Client: The target is a pyridoxal-phosphate dependent enzyme from an Anaerolineae bacterium.

Target sequence: MPSATSNHLPGLRCQTCGTQYDIDAPIWACRCGGLLDAEVAPIFPVDSLAVRPATLWRYREALPLHPGTRPVSLGESMTPLLAVNAGDFKIYLKIDHLLPTGSFKDRGAAILLTKMRELGVTSAVEDSSGNAGAAIAAYAAAAGVSASIYVPASAPPAKMAQIRLFGARLVAVEGSRENTTAAAQAEAQQSYYASHVRNPFFLEGTKTAAFEVWEQLGRRVPDWIITPVGHGTMLLGLFNGFRHLVQAGVTGKLPRLIGIQTANCAPLVAAWETNPQSLPQVARNDTIADGIAIARPPRWRQIVAAVRESKGYIAAVDDTAIWNAFNRWSRRGIAVEPTAASGLAFLDQWNTGGGPRAGATVVVMLTGSALKTPVKILNRT

Starting minibinder: SIEAVLELIEVIIRDWAEDSEELARQARAGGPDAVARMADVAEYYGDLLEYYGWRLEKAIRRALQ

Backbone model:
């Protein structure tokens, strides 16, 4: 009998119709076309952590992987949580841009490619010209999986550099970005869709950031976490990870999540503020934070719901604020790409307006390295 | 816009009042967590009103340029 308690067994669940599938089914979408989430038993290895290496694999009982599975690893370490000075409240920077390919997407790729190897999948498709494409390409190479990365034909050659470096097959698609996604999905029918957006195992990787933050704060939940939000993979990972800790009885609360969009493409702010039945149509204007300029994020309902459940909100920052934060923080030695600087831009504005309440603990997710965009560095610094 | 931000503030104030009334009922009934949750609710809505108050101030300053 399916029930709330039976959902503690490993499985995939459709977010539209509720249909359940085996956790080992080689699928990424429901028969109804809906998005899938992985549901994992609320097990967490509190007593074992002290003797385990400082990697995301220390949390393996919380992941939808078989106990004996061998990780697909590029030596990823627990990323630093850096304390910074901030008056009457405590600010920490989560340094995910030190992951192997320079972004948090490596968390998702590591779990996804490990699961694919468990499933015997030998070829995969992803549609991303940015950090997700680079991460999937790197982890596919490490796993011996053939990766095809679909990109718009208009994508600048410099953005493809890491994808080419790892030896993935680049497929340039003419026309709109939607054409690129459609072509990738069509090939995935004969292969496997390793989508950072749609594949549920990617989110199972990004949730490890929540476990690390909890552990690094002395086994405590921060009051706030600020994260850039485009497709929502970091935000949903954080939500799912802290919710896992609550369900496991490890903690009693969630951090309040603040999702940060660019003002030039902010459908999630619009959805948050108007509580609509369908995603508001917004302009997608040029922005230096191109990694979060996502006009139609498929998981928008889940993102808004996670923010509401966590008692947070969704805000936007403009390119001037992002650029100012990029420059200010780089001169303090914090070298993140402009997309990642959007969270710092919000923090800077929040501090100017008086900041969080005294004694509050705030974590800002630093999601990608400035060093991945050397042309932007040459032109601006 | 100024009007859009004011409407959001009105919703926040209404939601705060509703949540506070419910928690007051739970506290009077002897609910063990009601007092702690009242503090959490006050912090949440206070933080929301601070953010949207800042948004309102910026909208007014832009309109007065």
């Amino acid at each position: 009998m399916p029930s709330a308690t039976s959902n503690h067994l490993p499985g995939l669940r459709c977010q539209t119709c509720g249909t359940q599938y085996d956790i080992d089914a080689p699928i990424w979408a429901c028969r109804c076309g809906g998005l899938l989430d992985a549901e994992v038993a609320p097990i967490f290895p509190v007593d074992s952590l002290a003797v385990r290496p400082a990697t995301l694999w220390r949390y393996r009982e919380a992941l939808p992987l078989h106990p004996g599975t061998r990780p697909v690893s590029l030596g990823e370490s627990m990323t630093p949580l850096l304390a910074v000075n901030a008056g009457d409240f405590k600010i920490y920077l989560k340094i995910d841009h030190l992951l192997p390919t320079g972004s948090f997407k490596d968390r998702g790729a590591a779990i996804l490619l490990t699961k694919m190897r468990e499933l015997g999948v030998t070829s995969a498709v992803e549609d991303s010209s940015g950090n997700a494409g680079a991460a999937i390409a790197a982890y596919a190479a490490a796993a011996g999986v053939s990766a095809s990365i679909y990109v718009p034909a208009s994508a600048p050659p410099a953005k493809m550099a890491q994808i080419r470096l790892f030896g993935a097959r680049l497929v340039a698609v003419e026309g709109s970005r939607e054409n690129t996604t459609a072509a990738a999905q069509a090939e995935a029918q004969q292969s496997y869709y390793a989508s950072h957006v749609r594949n549920p195992f990617f989110l199972e990787g990004t949730k490890t950031a929540a476990f690390e933050v909890w552990e690094q704060l002395g086994r405590r939940v921060p009051d706030w976490i600020i994260t850039p939000v485009g497709h929502g993979t970091m935000l949903l990972g954080l939500f799912n990870g802290f919710r896992h800790l609550v369900q496991a009885g490890v903690t009693g609360k969630l951090p309040r999540l603040i999702g940060i969009q660019t003002a030039n493409c902010a459908p999630l702010v619009a959805a948050w503020e108007t509580n609509p039945q369908s995603l508001p149509q917004v302009a997608r204007n040029d922005t230096i934070a191109d990694g979060i300029a996502i006009a139609r994020p498929p998981r928008w309902r889940q993102i808004v719901a996670a923010v509401r459940e966590s008692k947070g909100y969704i805000a936007a920052v403009d390119d001037t604020a992002i650029w100012n934060a990029f420059n200010r923080w780089s001169r303090r030695g914090i070298a993140v790409e402009p997309t990642a600087a959007s969270g710092l831009a919000f923090l800077d504005q929040w501090n100017t307006g008086g900041g969080p309440r005294a004694g509050a603990t705030v974590v800002v997710m630093l999601t990608g390295s400035a060093l991945k965009t050397p042309v932007k560095i040459l032109n601006r610094t | 816009s100024i009007e859009a931000v004011l409407e959001l503030i009105e919703v926040i104030i209404r939601d705060w009042a509703e949540d506070s009334e419910e928690l007051a009922r739970q506290a009077r009934a002897g609910g063990p967590d009601a007092v702690a949750r009242m503090a959490d609710v006050a912090e949440y809505y206070g933080d929301l009103l601070e953010y949207y108050g800042w948004r309102l101030e910026k909208a007014i300053r832009r309109a007065l340029q």

Consultant: All structures and binding effects here come from computation, not measurement.

Client: The first step is Y52P. The binder's Tyr52 hydrogen-bonds to the target's Trp272 and Glu273 and rests against the latter. What happens?

Consultant: Predicted affinity decreases sharply, and no reliable binding mode emerges. Proline cannot make those contacts and probably distorts the binder's second helix. The starting design remains the parent, the one we build on.

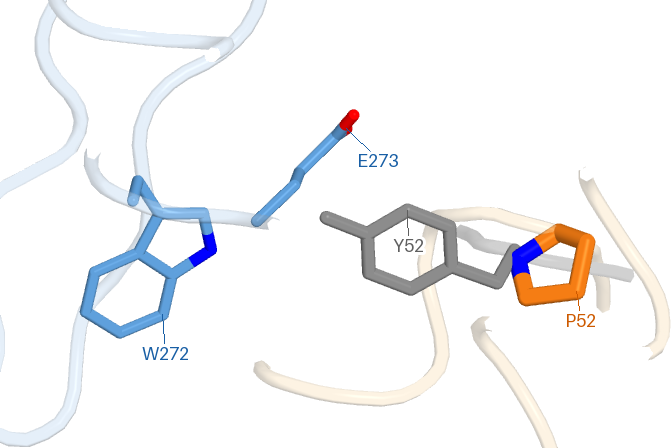
Y52P, overlaid on the parent's pose, with the old side chain gray, the new one orange, and target residues Trp272 and Glu273 blue. Only one of the repeated predictions is pictured each time, with dashes for its possible hydrogen bonds; some don't hold up in repeat predictions, and the text doesn't count them.

Client: And D40S, on that same helix? Asp40 only grazes the target's Arg256.

Consultant: It underperforms badly in silico, leaving the binder's placement uncertain. So faint a contact doesn't explain the loss, though the negative charge may matter.

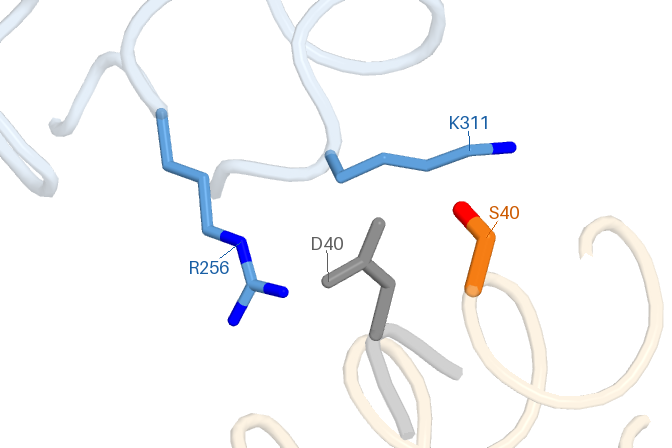
D40S beside target residues Arg256 and Lys311.

Client: What about D47P/W54Y? Asp47 touches the target's Trp224 and forms salt bridges with its Arg256 and Arg357, while Trp54 lies against its Gln349.

Consultant: The pair underperforms in silico, with no dependable pose. A proline within the helix is suspect, but this step cannot separate the mutations.

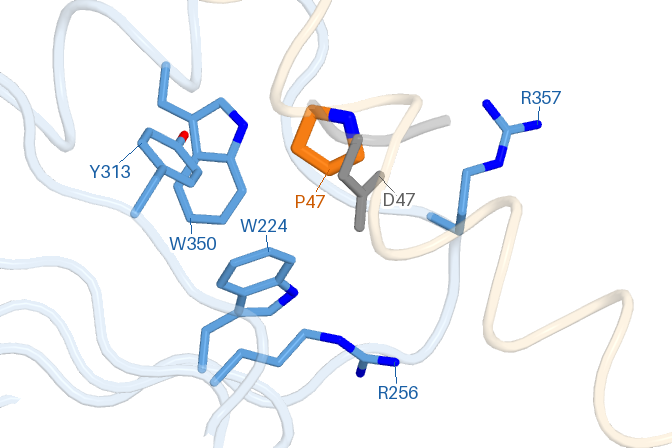
D47P among target residues Trp224, Arg256, Tyr313, Trp350 and Arg357.

Client: Next is E50R. Glu50 just brushes the target's Gly353 and Gly355.

Consultant: Predicted affinity increases, making this the parent. Arg50 lies along the target's loop at Pro356 and Arg357. The binder's Asp47 gains hydrogen bonds to target Trp224 and the Arg357 backbone, though its bridge to Arg256 is among the contacts lost. A closer fit to the loop may account for the gain.

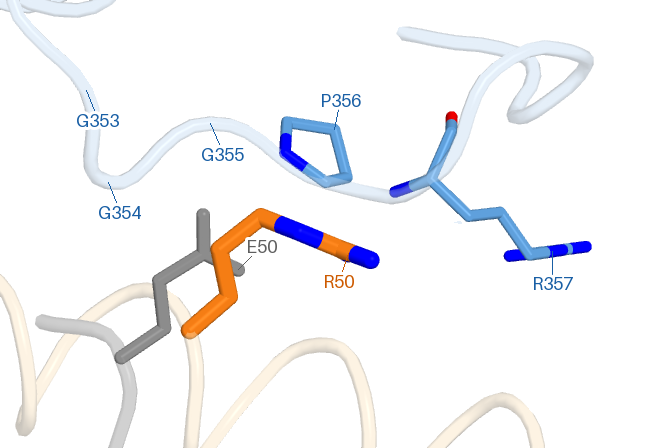
E50R along the target loop from Gly353 to Arg357.

Client: How does Y51D/Y52V fare? Tyr51 sits against the target's Tyr313 and Phe346, and Tyr52 hydrogen-bonds to its Trp272.

Consultant: Predicted affinity falls steeply, and the complex cannot be modelled with confidence. Removing both rings and putting a charge by an aromatic patch is probably costly.

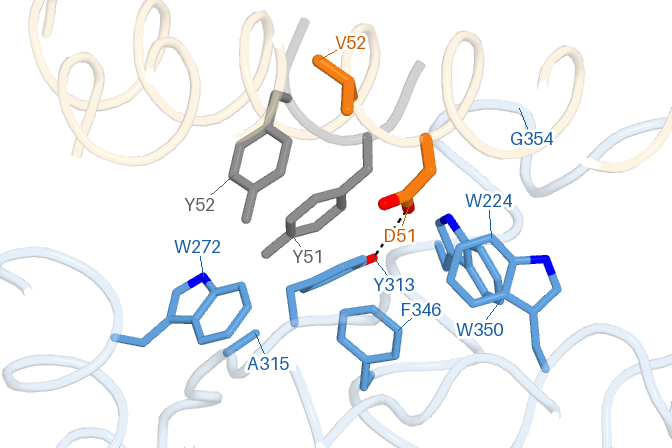
Y51D/Y52V with target residues including Trp272, Tyr313 and Phe346.

Client: Leu48 also leans on the target's Tyr313. What does L48E do?

Consultant: It greatly underperforms the parent in silico and yields no trustworthy pose. Glutamate likely pays heavily for shedding water where leucine made a nonpolar contact.

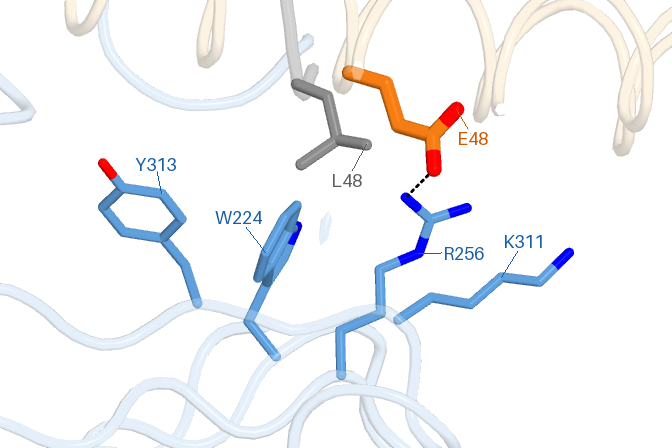
L48E near target residues Trp224, Arg256, Lys311 and Tyr313.

Client: And R55Y? Arg55 has a salt bridge to the target's Glu273.

Consultant: There is a large decrease in predicted affinity. The binding geometry is unresolved, but a neutral tyrosine cannot replace the charge pair, which is the likely cause.

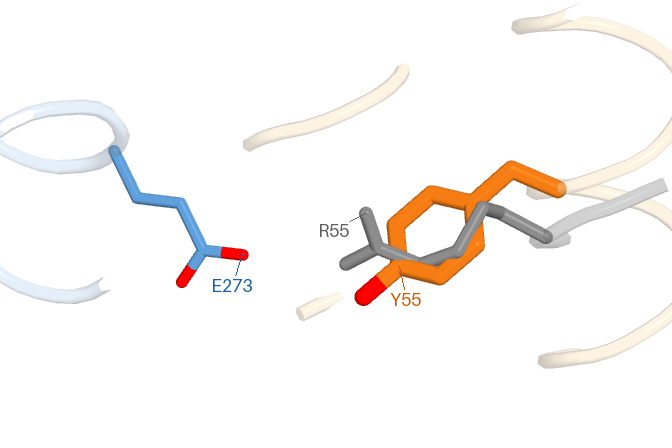
R55Y opposite the target's Glu273.

Client: What of R50K, where Arg50 rests on the target's Pro356 and Arg357?

Consultant: Predicted affinity is essentially unchanged, so the parent keeps arginine. Lys50 instead hydrogen-bonds to the backbone of the target's Gly355. Either long, positive side chain seems to suit this loop.

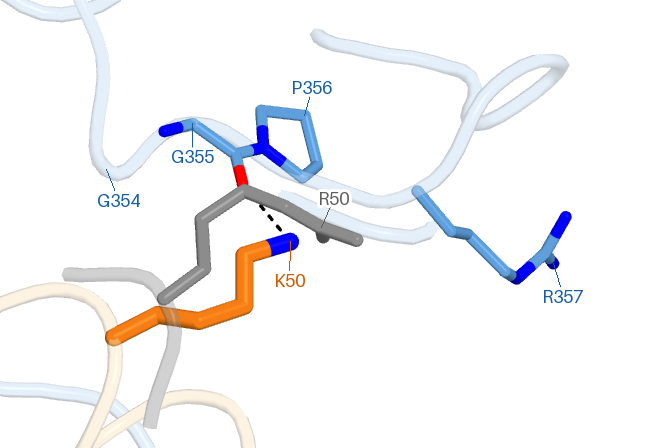
R50K beside target residues Gly354, Gly355, Pro356 and Arg357.

Client: Then comes Y51V/W54T. Tyr51 meets the target's Tyr313 and Phe346. Trp54 covers its Gln349, Gly353 and Gly354 and hydrogen-bonds to its Thr352.

Consultant: This variant underperforms by a wide margin in silico, without a convincing pose. Both replacements are small and beta-branched, so they probably cover less surface and weaken the helix.

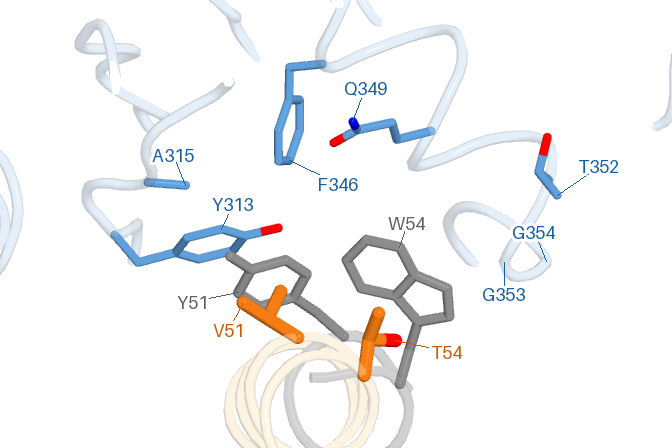
Y51V/W54T with target residues including Tyr313, Phe346, Gln349 and Thr352.

Client: Glu43 touches the target's Arg357 and pairs with its charge. How about E43Q?

Consultant: Predicted affinity decreases. Gln43 still touches that arginine, but the salt bridge goes, as do hydrogen bonds from other binder residues to the target's Trp224 and Trp272. Since glutamine is similar in size, charge appears to be what counts.

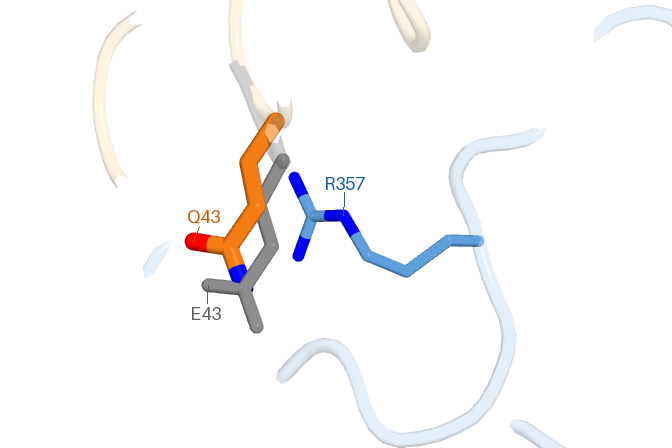
E43Q next to the target's Arg357.

Client: What about W54Y alone, replacing the tryptophan that spans the target's Gln349 and Thr352 through Gly354?

Consultant: It underperforms in silico. Tyr54 still reaches both target glycines and hydrogen-bonds to Thr352, but loses Gln349 and the bond to Thr352's backbone. The larger indole seems to fit this helix end better.

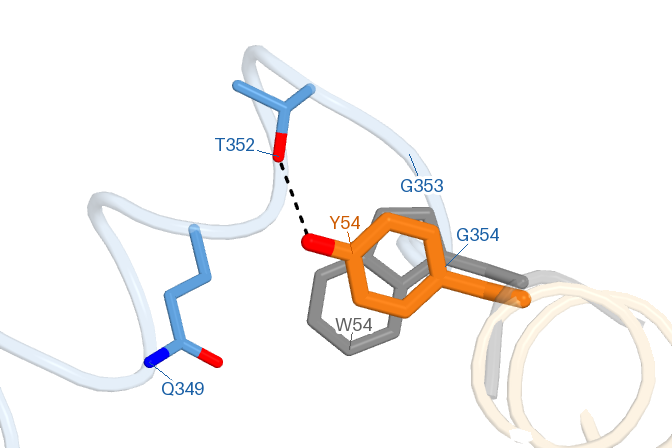
W54Y against target residues Gln349, Thr352, Gly353 and Gly354.

Client: And Y51V alone, at the contact with the target's Tyr313 and Phe346?

Consultant: Predicted affinity drops a long way, and no clear binding mode remains. This mutation is damaging even with Trp54 intact, presumably because valine is too short to reach across the aromatic patch.

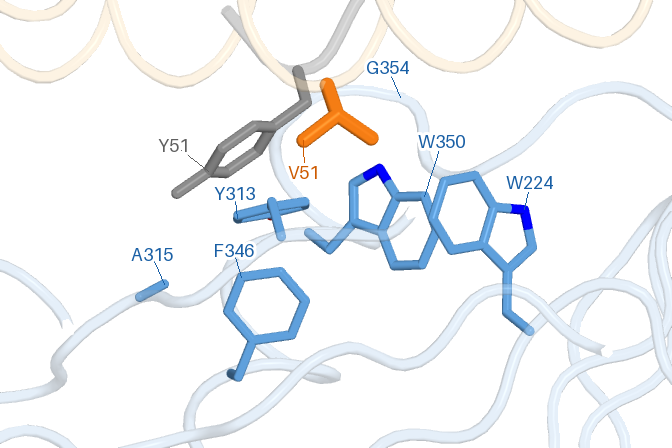
Y51V with target residues including Tyr313, Ala315 and Phe346.

Client: Tyr44 contacts the target's Arg256 and Lys311, hydrogen-bonding to the lysine's backbone. What follows from Y44D?

Consultant: The result is a decrease in predicted affinity. Asp44 touches both residues, and it and the binder's Asp47 form salt bridges to Arg256. Those apparently don't repay the lost ring and backbone bond.

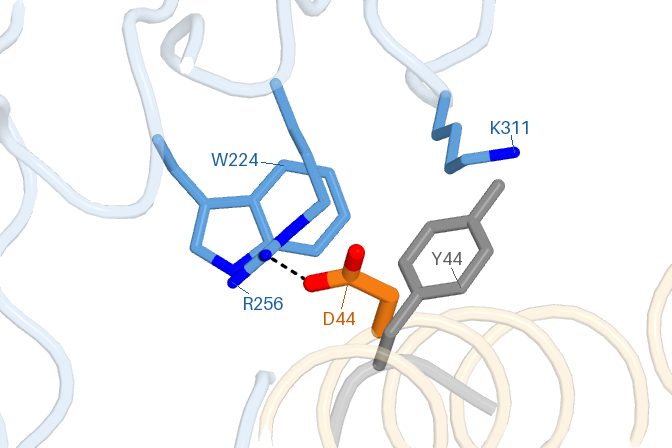
Y44D near target residues Trp224, Arg256 and Lys311.

Client: How about R37E/Y44W? Arg37 has no lasting contact with the target, and Tyr44 sits as just described.

Consultant: The pair outperforms the parent in silico and replaces it. Glu37 forms a salt bridge with the target's Lys311, as does the binder's Asp40. Trp44 nestles against the target's Trp272, Arg308 and Lys311 and hydrogen-bonds to the backbone of Lys311 and Gly312, while the binder's Asp47 loses its hydrogen bonds. Charge pairing and the broader ring could both help, but neither mutation is isolated.

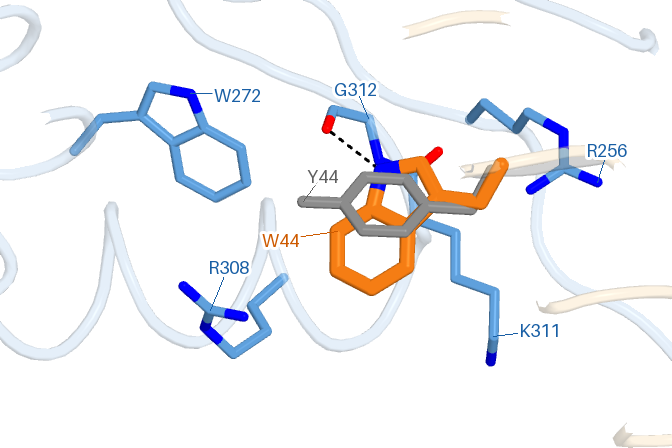
Y44W, with the earlier binder overlaid on the new pose, among target residues Arg256, Trp272, Arg308, Lys311 and Gly312.

Client: And D47S? In this parent, Asp47 touches only the target's Trp224.

Consultant: Predicted affinity increases, and the mutation is kept. Ser47 retains that contact, and the binder's Val41 now meets the target's Lys311. With the aspartate no longer in a salt bridge, a small neutral residue may be easier to bury, though the contacts alone don't settle it.

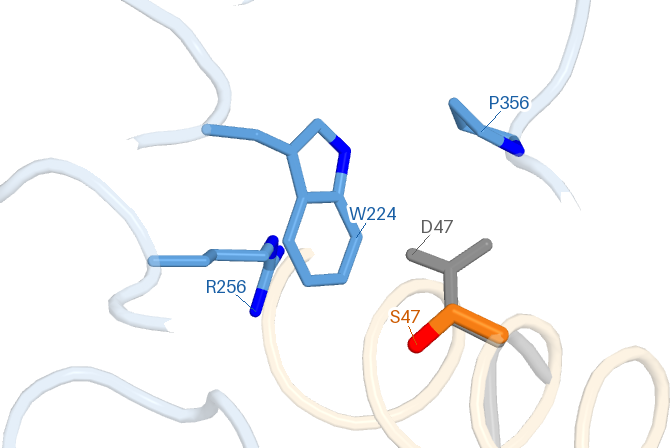
D47S beside target residues Trp224, Arg256 and Pro356.

Client: Which design comes out best overall?

Consultant: The one carrying R37E/Y44W/D47S/E50R, which far outperforms the start in silico and has a confidently modelled interface.

Its sequence: SIEAVLELIEVIIRDWAEDSEELARQARAGGPDAVAEMADVAEWYGSLLRYYGWRLEKAIRRALQ

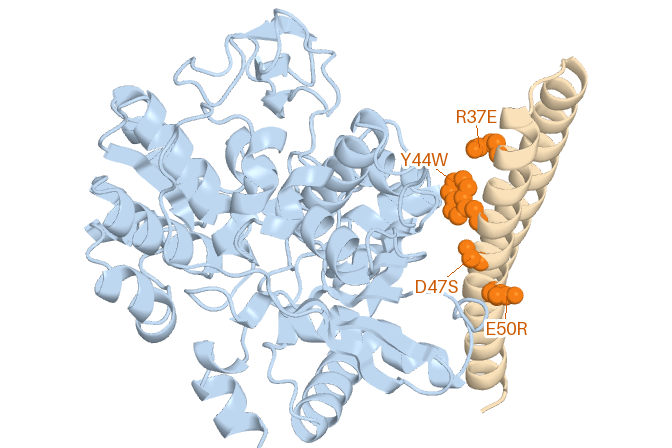
The whole final complex, with the target pale blue, the binder pale orange, and side chains that differ from the start as orange spheres.

Client: So what does this target want from a binder?

Consultant: The predictions favor a helix with a largely aromatic face. On the binder, that means nonpolar Leu48 and aromatic Tyr51 against the target's Tyr313 patch, Trp54 by its Gln349 and Thr352, and a large ring at position 44 by its Lys311. Tyr52 and a positive Arg55 engage the target's Glu273.

They also favor acidic residues at binder positions 40 and 43, and possibly 37, facing the target's Arg256 and Lys311. Position 50 takes arginine or lysine, and serine is preferred to aspartate at 47, at least alongside Glu37 and Trp44. They argue against prolines in this helix, acids at 44 or 48, smaller side chains at 51 or 54, and removing the charge at 40, 43 or 55.